# Mutating a minibinder against a ferritin-like protein

The binder covers a mostly helical surface on a ferritin-like domain-containing protein from Mycobacterium florentinum, where aromatic and aliphatic side chains lie among polar and charged ones. The binder itself is a helical minibinder of 92 residues.

Target sequence: MHVLDRYRSIEGWNAEYLARWIDVTSDPGLRGGLRTILRREQAHAAELESRLSELGGAQDAKISDGQREQSFEFYGSPDVRDLDKLASLVNIFREPEKLLGFVHGAVAGDHDDEQTRELLRTIIDDEMATIKWVRTAYEQRADGQANDG

Starting binder: KRFIPPFLVMILHFFDGLDADEVTKGLASNLKDNYGKEVDDSDLKKIKSLASDIMDAIDDFRKDQDDPSKEKKIFDAMYKLIDFLEKIAKSN

Predicted complex (target, then binder):
């Protein structure tokens, strides 16, 4: 129950800083991809919210105000390059797909009902697609910077 | 305060209030439910030991969030446990 609430809060927060990034990027291909990701994050948050309500679970978890503001300042700044924003999402993790699968496995394993398990599986599949897209976006733009010379 | 990347924020947020026993229980359930693997007592002890290392690294990071080496320790500890779990999931 608590893990669904924490996930709901994370998906909502992801949508918040992505919206700010979309507002400042001058890169149309990146903006389009970020909009797609934003819509999925919002859909995930709504689905988790609905499932928590069905299960009678609390919806109290939130990302701290300090962490939210740091993310808004970084991703919402026109003075931070899109490449640096992308790098922050891909360069921290050796294999982010494995980390995401691990985190979900570690904290989601206590849910017995099939409906919740299927929801989490769908969200995990979407997050894997998001990670792959962001990595590709980063690599394409890093190659462009290398050719800048 | 140093900028904390979103994946690290997510990890810290997910594990808030969990201990090594809770993490171990979740992982053992996942191996059974998604990989059909029953985890024996020896493997459970190893999982718990590796999960404890992750919790310790998180605690160290929370005490000194401006030190990038503390962030690296969290991910290194997580990858050790991930590697072990993959060995279990692939075993016959």
């Amino acid at each position: 129950m608590h893990v669904l609430d924490r996930y709901r809060s994370i998906e909502g927060w992801n949508a918040e800083y992505l919206a700010r990034w979309i507002d400042v990027t001058s890169d149309p291909g990146l903006r389009g991809g970020l909009r797609t990701i934003l819509r999925r994050e919002q859909a995930h948050a709504a689905e988790l919210e609905s499932r928590l309500s069905e299960l009678g679970g609390a919806q109290d978890a939130k990302i701290s105000d300090g962490q939210r503001e740091q993310s808004f300042e970084f991703y919402g700044s026109p003075d931070v390059r899109d490449l640096d924003k992308l790098a922050s999402l891909v360069n921290i993790f050796r294999e982010p797909e494995k980390l995401l699968g691990f985190v979900h496995g570690a904290v989601a394993g206590d849910h017995d009902d099939e409906q919740t398990r299927e929801l989490l599986r769908t969200i995990i599949d979407d997050e894997m697609a998001t990670i792959k897209w962001v990595r590709t976006a980063y690599e394409q733009r890093a190659d462009g910077q290398a050719n800048d010379g | 305060k140093r900028f904390i990347p979103p994946f690290l924020v997510m990890i810290l947020h997910f594990f808030d209030g969990l201990d090594a026993d809770e993490v171990t229980k979740g992982l053992a359930s996942n191996l059974k439910d998604n990989y059909g693997k029953e985890v024996d007592d020896s493997d459970l002890k190893k999982i718990k030991s590796l999960a404890s290392d992750i919790m310790d690294a998180i605690d160290d990071f929370r005490k000194d969030q401006d030190d990038p080496s503390k962030e690296k320790k969290i991910f290194d500890a997580m990858y050790k446990l991930i590697d072990f779990l993959e060995k279990i999931a692939k075993s016959n």

All structures and outcomes here are computed predictions, not measurements. Each step mutates the baseline, the best binder so far.

## Step 1: K1Q, F14Y, I82Q, E86S

What do these mutations do together?

Prediction: Predicted binding is weaker, and the baseline stays. In binder helix 1, Y14 loses phenylalanine's packing against target R6, Y7 and I10. In helix 4, Q82 loses target F102, and S86 gives up the salt bridge to target K98. The binder also shifts, so no single mutation can be blamed.

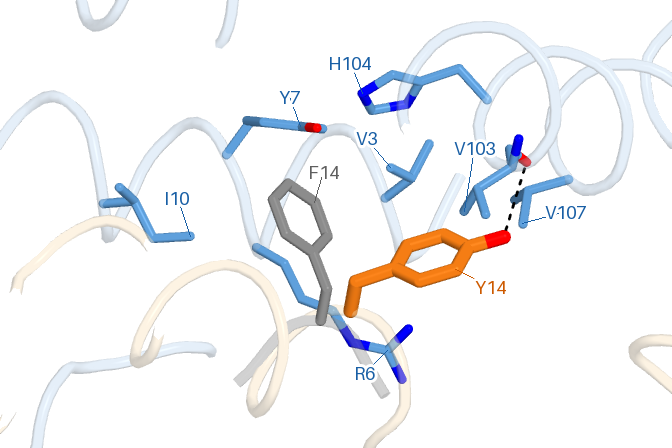
F14Y near target R6, Y7, I10 and V107, with the old side chain gray, the new one orange and target residues blue. The close-ups each come from a single predicted structure, whose polar contacts are dashed; a bond that most other predictions lack is treated as absent in the text.

## Step 2: N30T

Does threonine suit this helix 2 position?

Prediction: Computed binding is about the same, so N30 stays. Threonine keeps the contact with target G105 and adds a hydrogen bond to its backbone, without evident benefit.

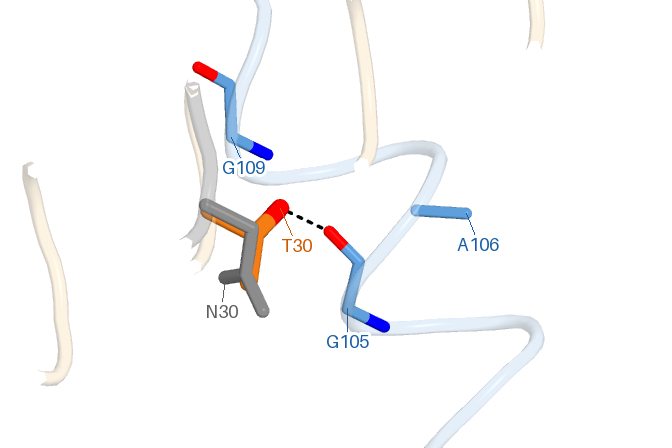
N30T beside target G105, A106 and G109.

## Step 3: R2I, F14M, F75W, L81P

How does this combination fare?

Prediction: Modelled binding hardly changes, and nothing is kept. Binder M14 retains target R6, Y7, I10 and V107 but loses V3 and V103, while binder W75 trades target I92 for F93. Binder I2 keeps the backbone hydrogen bond to target Q70. P81 still meets target F102, although proline generally strains a helix.

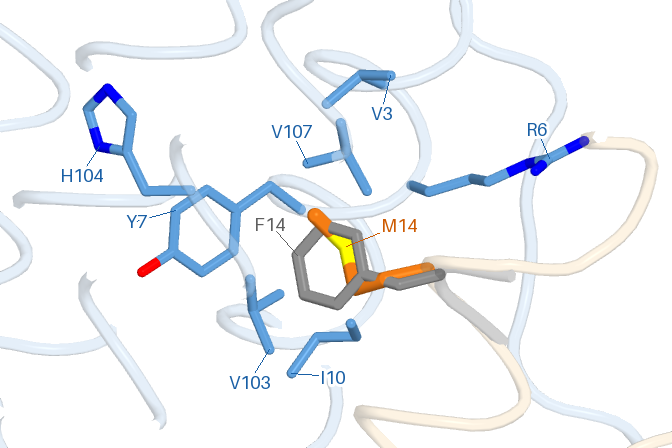
F14M among target R6, Y7, I10 and V107.

## Step 4: F14L

What if leucine replaces the ring?

Prediction: The mutation is predicted to stabilize the complex and enters the baseline. L14 keeps target R6, Y7, I10 and V107 while releasing V3 and V103, and binder F15 moves from target F102 to V103. A smaller side chain may let its neighbor settle better. Methionine gives the same contacts in step 3 without a gain, though the accompanying mutations cloud that comparison.

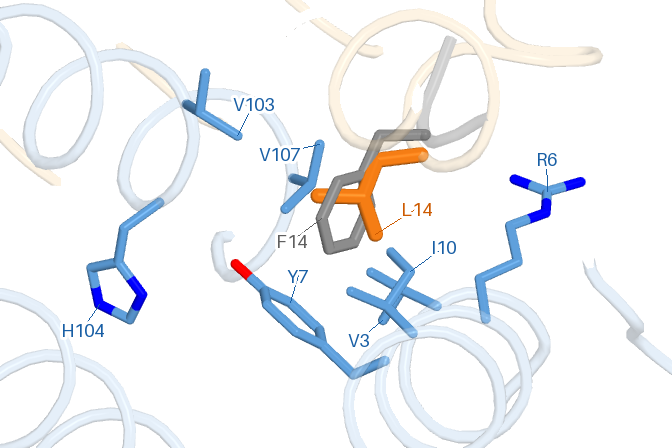
F14L with target R6, Y7, I10, V103 and V107.

## Step 5: F7L, D16S, L27A, E71I

What follows from these replacements?

Prediction: The set is computed to be unfavorable and is dropped. Binder L7 loses target L100, S16 loses the backbone hydrogen bond to target R6, and A27 no longer reaches target F102 or A106. Binder position 71 makes no lasting contact either way. Any of these losses could contribute.

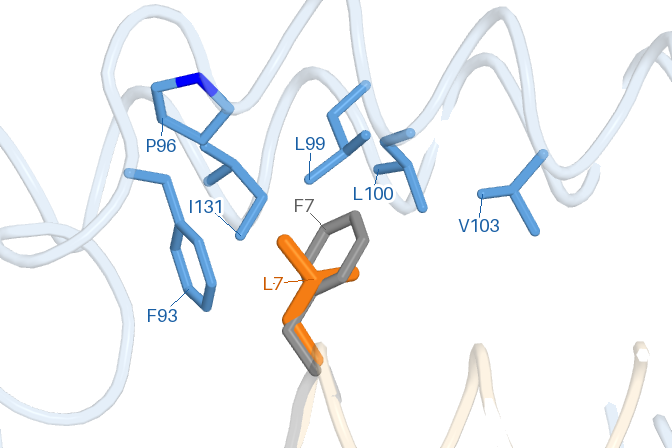
F7L near target F93, L99 and L100.

## Step 6: L8I

Does moving a side-chain branch matter here?

Prediction: Predicted binding stays level, and L8 remains. In helix 1, leucine has no stable target contact and isoleucine only grazes target I92, suggesting a peripheral position.

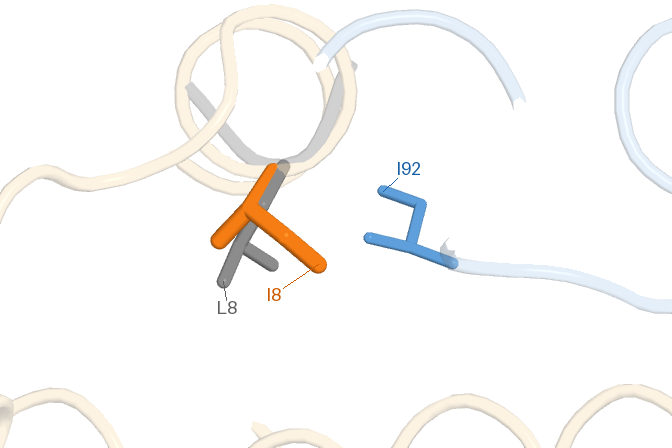
L8I beside target I92.

## Step 7: F7M, E22D, N30H, K46E

How does the complex respond to this set?

Prediction: Predicted binding is stronger, and all four mutations are carried forward. Binder M7 keeps target L99 but loses F93 and L100, while H30 still rests against target G105. Binder positions 22 and 46 make little or no contact. Elsewhere, binder M10, L18 and S29 gain target L100, V107 and D110, respectively. That repacking may explain the gain, but no mutation is isolated.

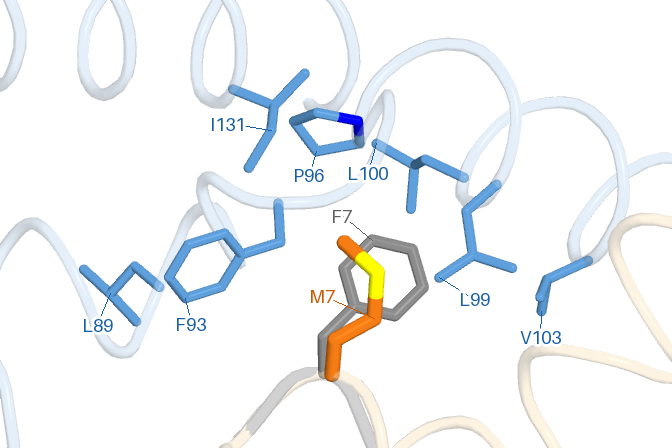
F7M among target F93, P96, L99 and L100.

## Step 8: Y35H

What does a smaller ring in helix 2 do?

Prediction: The change is computed to be neutral and is not kept. Neither residue holds a target contact, although binder L18 and S29 lose target V107 and D110.

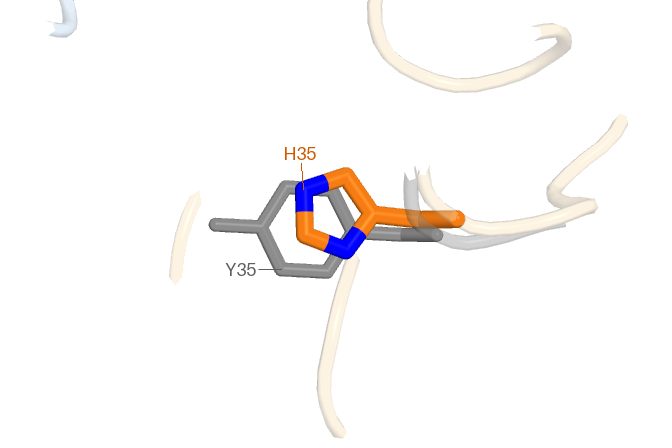
Y35H, with no target residue close enough to draw.

## Step 9: E86R

What happens when this helix 4 charge is reversed?

Prediction: Modelled binding is essentially unchanged, so E86 stays. Glutamate pairs with target K98, whereas arginine pairs with target E95 but lies near the positive R94 and K98. The new attraction may offset the lost bridge and added repulsion.

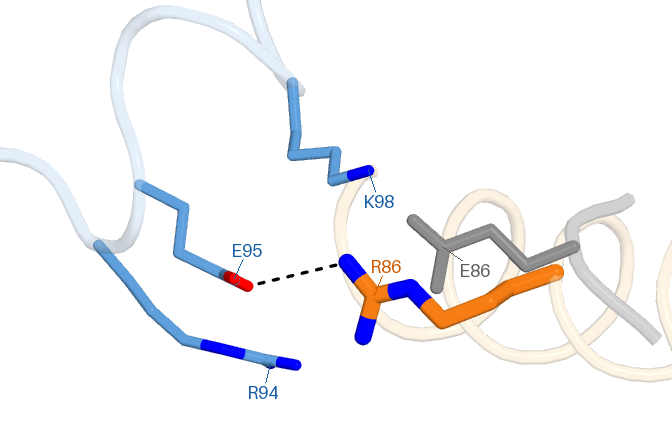
E86R near target R94, E95 and K98.

## Step 10: L18F, K25Y, L27K, I82V

Do these mutations suit the surface?

Prediction: Predicted binding is far weaker, and the baseline stands. Binder F18 switches from target V107 to V3, Y25 loses a faint contact with target D110, and V82 loses target L99. K27 hydrogen-bonds to the backbone of target F102 but brings a charge against nonpolar surface, which may be costly. The individual effects cannot be separated.

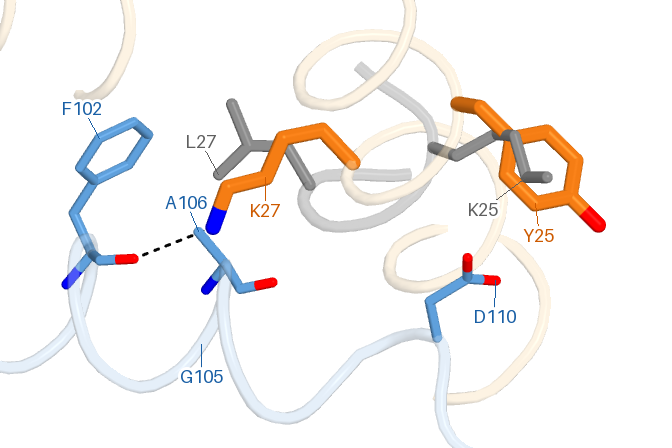
L27K and K25Y with target F102, G105, A106 and D110.

## Step 11: L81N

How does a polar side chain fare at this helix 4 position?

Prediction: The mutation is computed to be favorable and joins the baseline. Asparagine lies against target F102, just as leucine does. The contacts do not explain the gain.

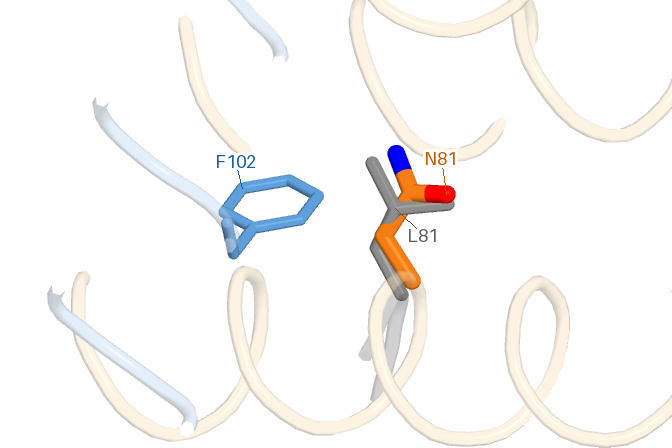
L81N beside target F102.

## Step 12: F75L

Does this helix 4 position need a ring?

Prediction: Computed binding holds steady, and F75 is retained. Phenylalanine meets target F93 and L99, while leucine meets target I92. One hydrophobic contact appears able to stand in for another.

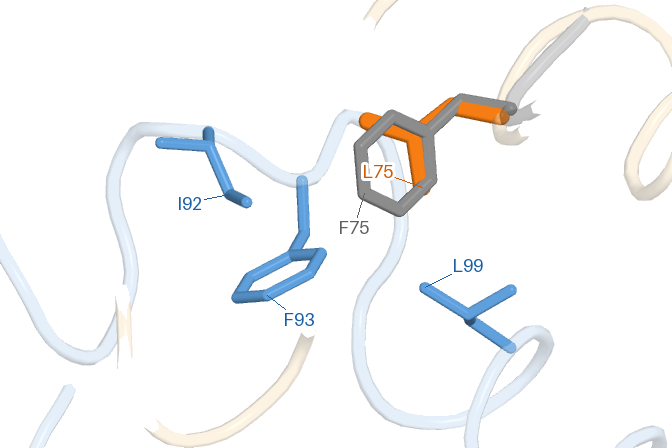
F75L near target I92, F93 and L99.

## Step 13: F3V

What does valine do in the N-terminal loop?

Prediction: Little changes in predicted binding, so F3 stays. Valine keeps target Q70 and F74 but loses Y75 and S88, and binder R2 loses its backbone hydrogen bond to target Q70. These lost contacts seem dispensable here.

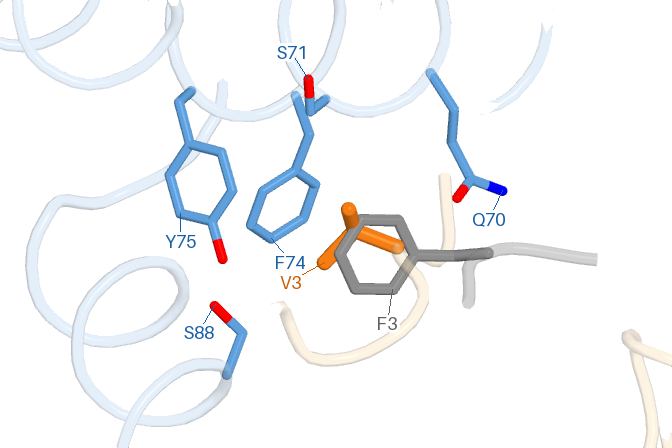
F3V with target Q70, F74, Y75 and S88.

## Step 14: D40S

Does removing this loop charge matter?

Prediction: The modelled complex is about as stable as before, and D40 remains. Neither side chain makes a lasting target contact, which probably explains the result.

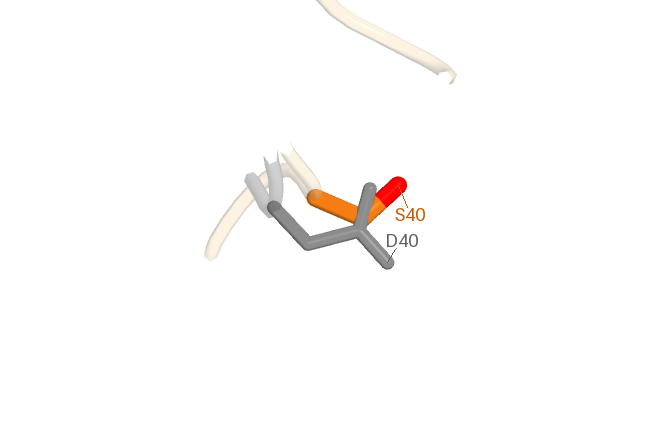
D40S, with no target residue near enough to show.

## Step 15: V9Y, G17N, V23I, I82L

What is the joint effect of these mutations?

Prediction: They are predicted to destabilize the complex greatly and are discarded. In binder helix 1, Y9 keeps target W13, I63 and Q67 and adds a hydrogen bond to the backbone of target S64. Binder N17 and I23 only brush the target, while L82 loses target L99. Binder R2 and I4 also lose backbone hydrogen bonds to target Q70, with I4 bonding to target Q67 instead. Tyrosine's bulk may displace that loop, but its effect is not isolated.

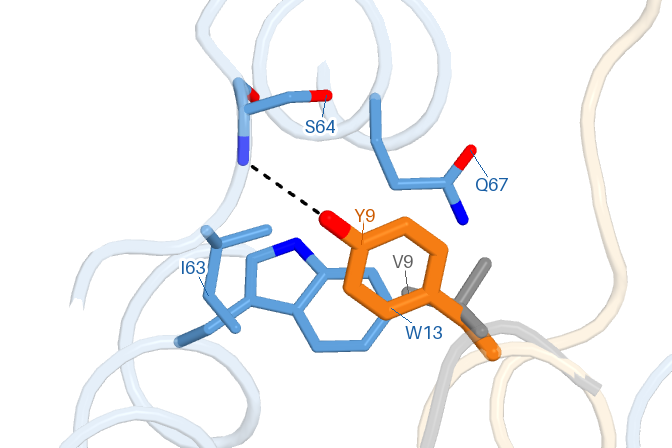
V9Y among target W13, I63, S64 and Q67.

## Step 16: M7L

How does leucine compare with methionine here?

Prediction: Predicted binding is similar, so M7 stays. Methionine now touches target F93, P96 and L99, whereas leucine touches target I92 and L99. This patch seems to accept either, which cautions against blaming F7L alone for step 5.

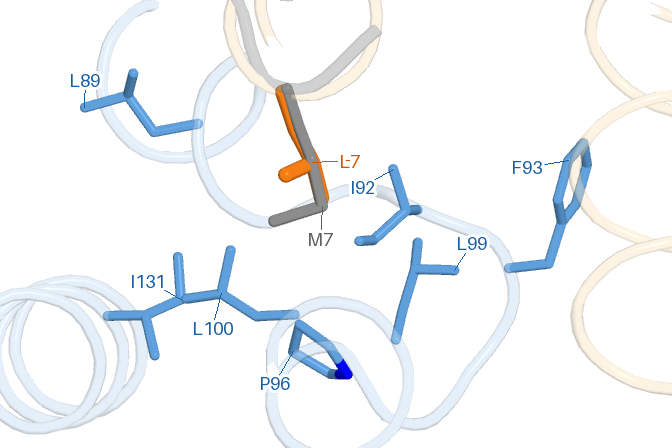
M7L near target I92, F93, P96 and L99.

## Step 17: R2Q

Does this N-terminal charge contribute?

Prediction: No clear difference is computed, and R2 stays. Both residues hydrogen-bond to target Q70 through their backbone, so the side chain probably matters little.

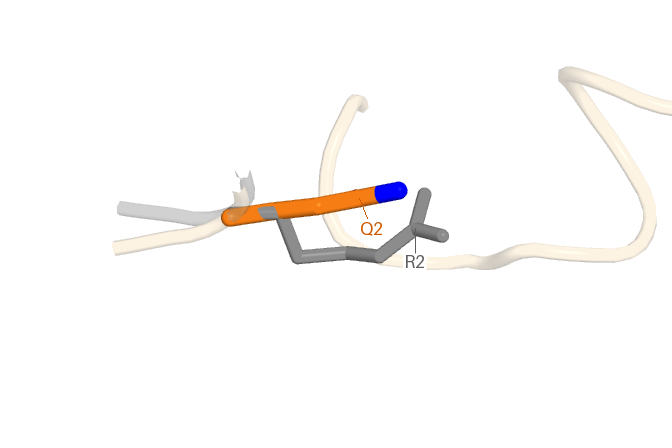
R2Q, with no target residue close enough to draw.

## The final design

The best design is the baseline from step 11, carrying F7M, F14L, E22D, N30H, K46E and L81N. Its predicted binding is far stronger than that of the start, and its interface is modelled with confidence.

Final binder: KRFIPPMLVMILHLFDGLDADDVTKGLASHLKDNYGKEVDDSDLKEIKSLASDIMDAIDDFRKDQDDPSKEKKIFDAMYKNIDFLEKIAKSN

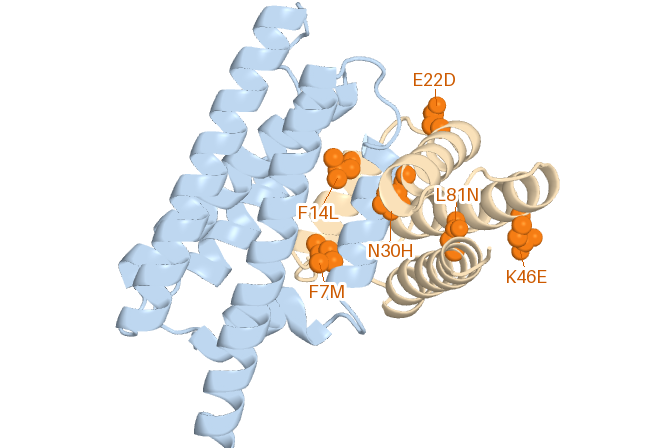
The final complex, with the target pale blue, the binder pale orange and side chains that differ from the start as orange spheres.

## What this target wants from a binder

The predictions favor a largely hydrophobic face on binder helix 1. Binder P6 and V9 cover target W13, while M7, M10, I11 and F15 line the target stretch from L99 to V107. Leucine is preferred to phenylalanine at binder position 14, against target R6, Y7 and I10. Either methionine or leucine serves at position 7.

Target F102 gathers binder L27, I54, M78, N81, I82 and L85. These are mostly nonpolar, yet asparagine is favored over leucine at 81. Every set that replaces L27 or I82 weakens predicted binding, so keeping both is prudent, though neither is tested alone. Tyrosine at binder position 9 or 14 is best avoided on similarly indirect evidence.

The predictions tolerate the single mutations tried at binder positions 2, 3, 8, 30, 35, 40, 75 and 86. Overall, they appear to favor well-fitted nonpolar side chains of moderate size over extra bulk or an added hydrogen bond.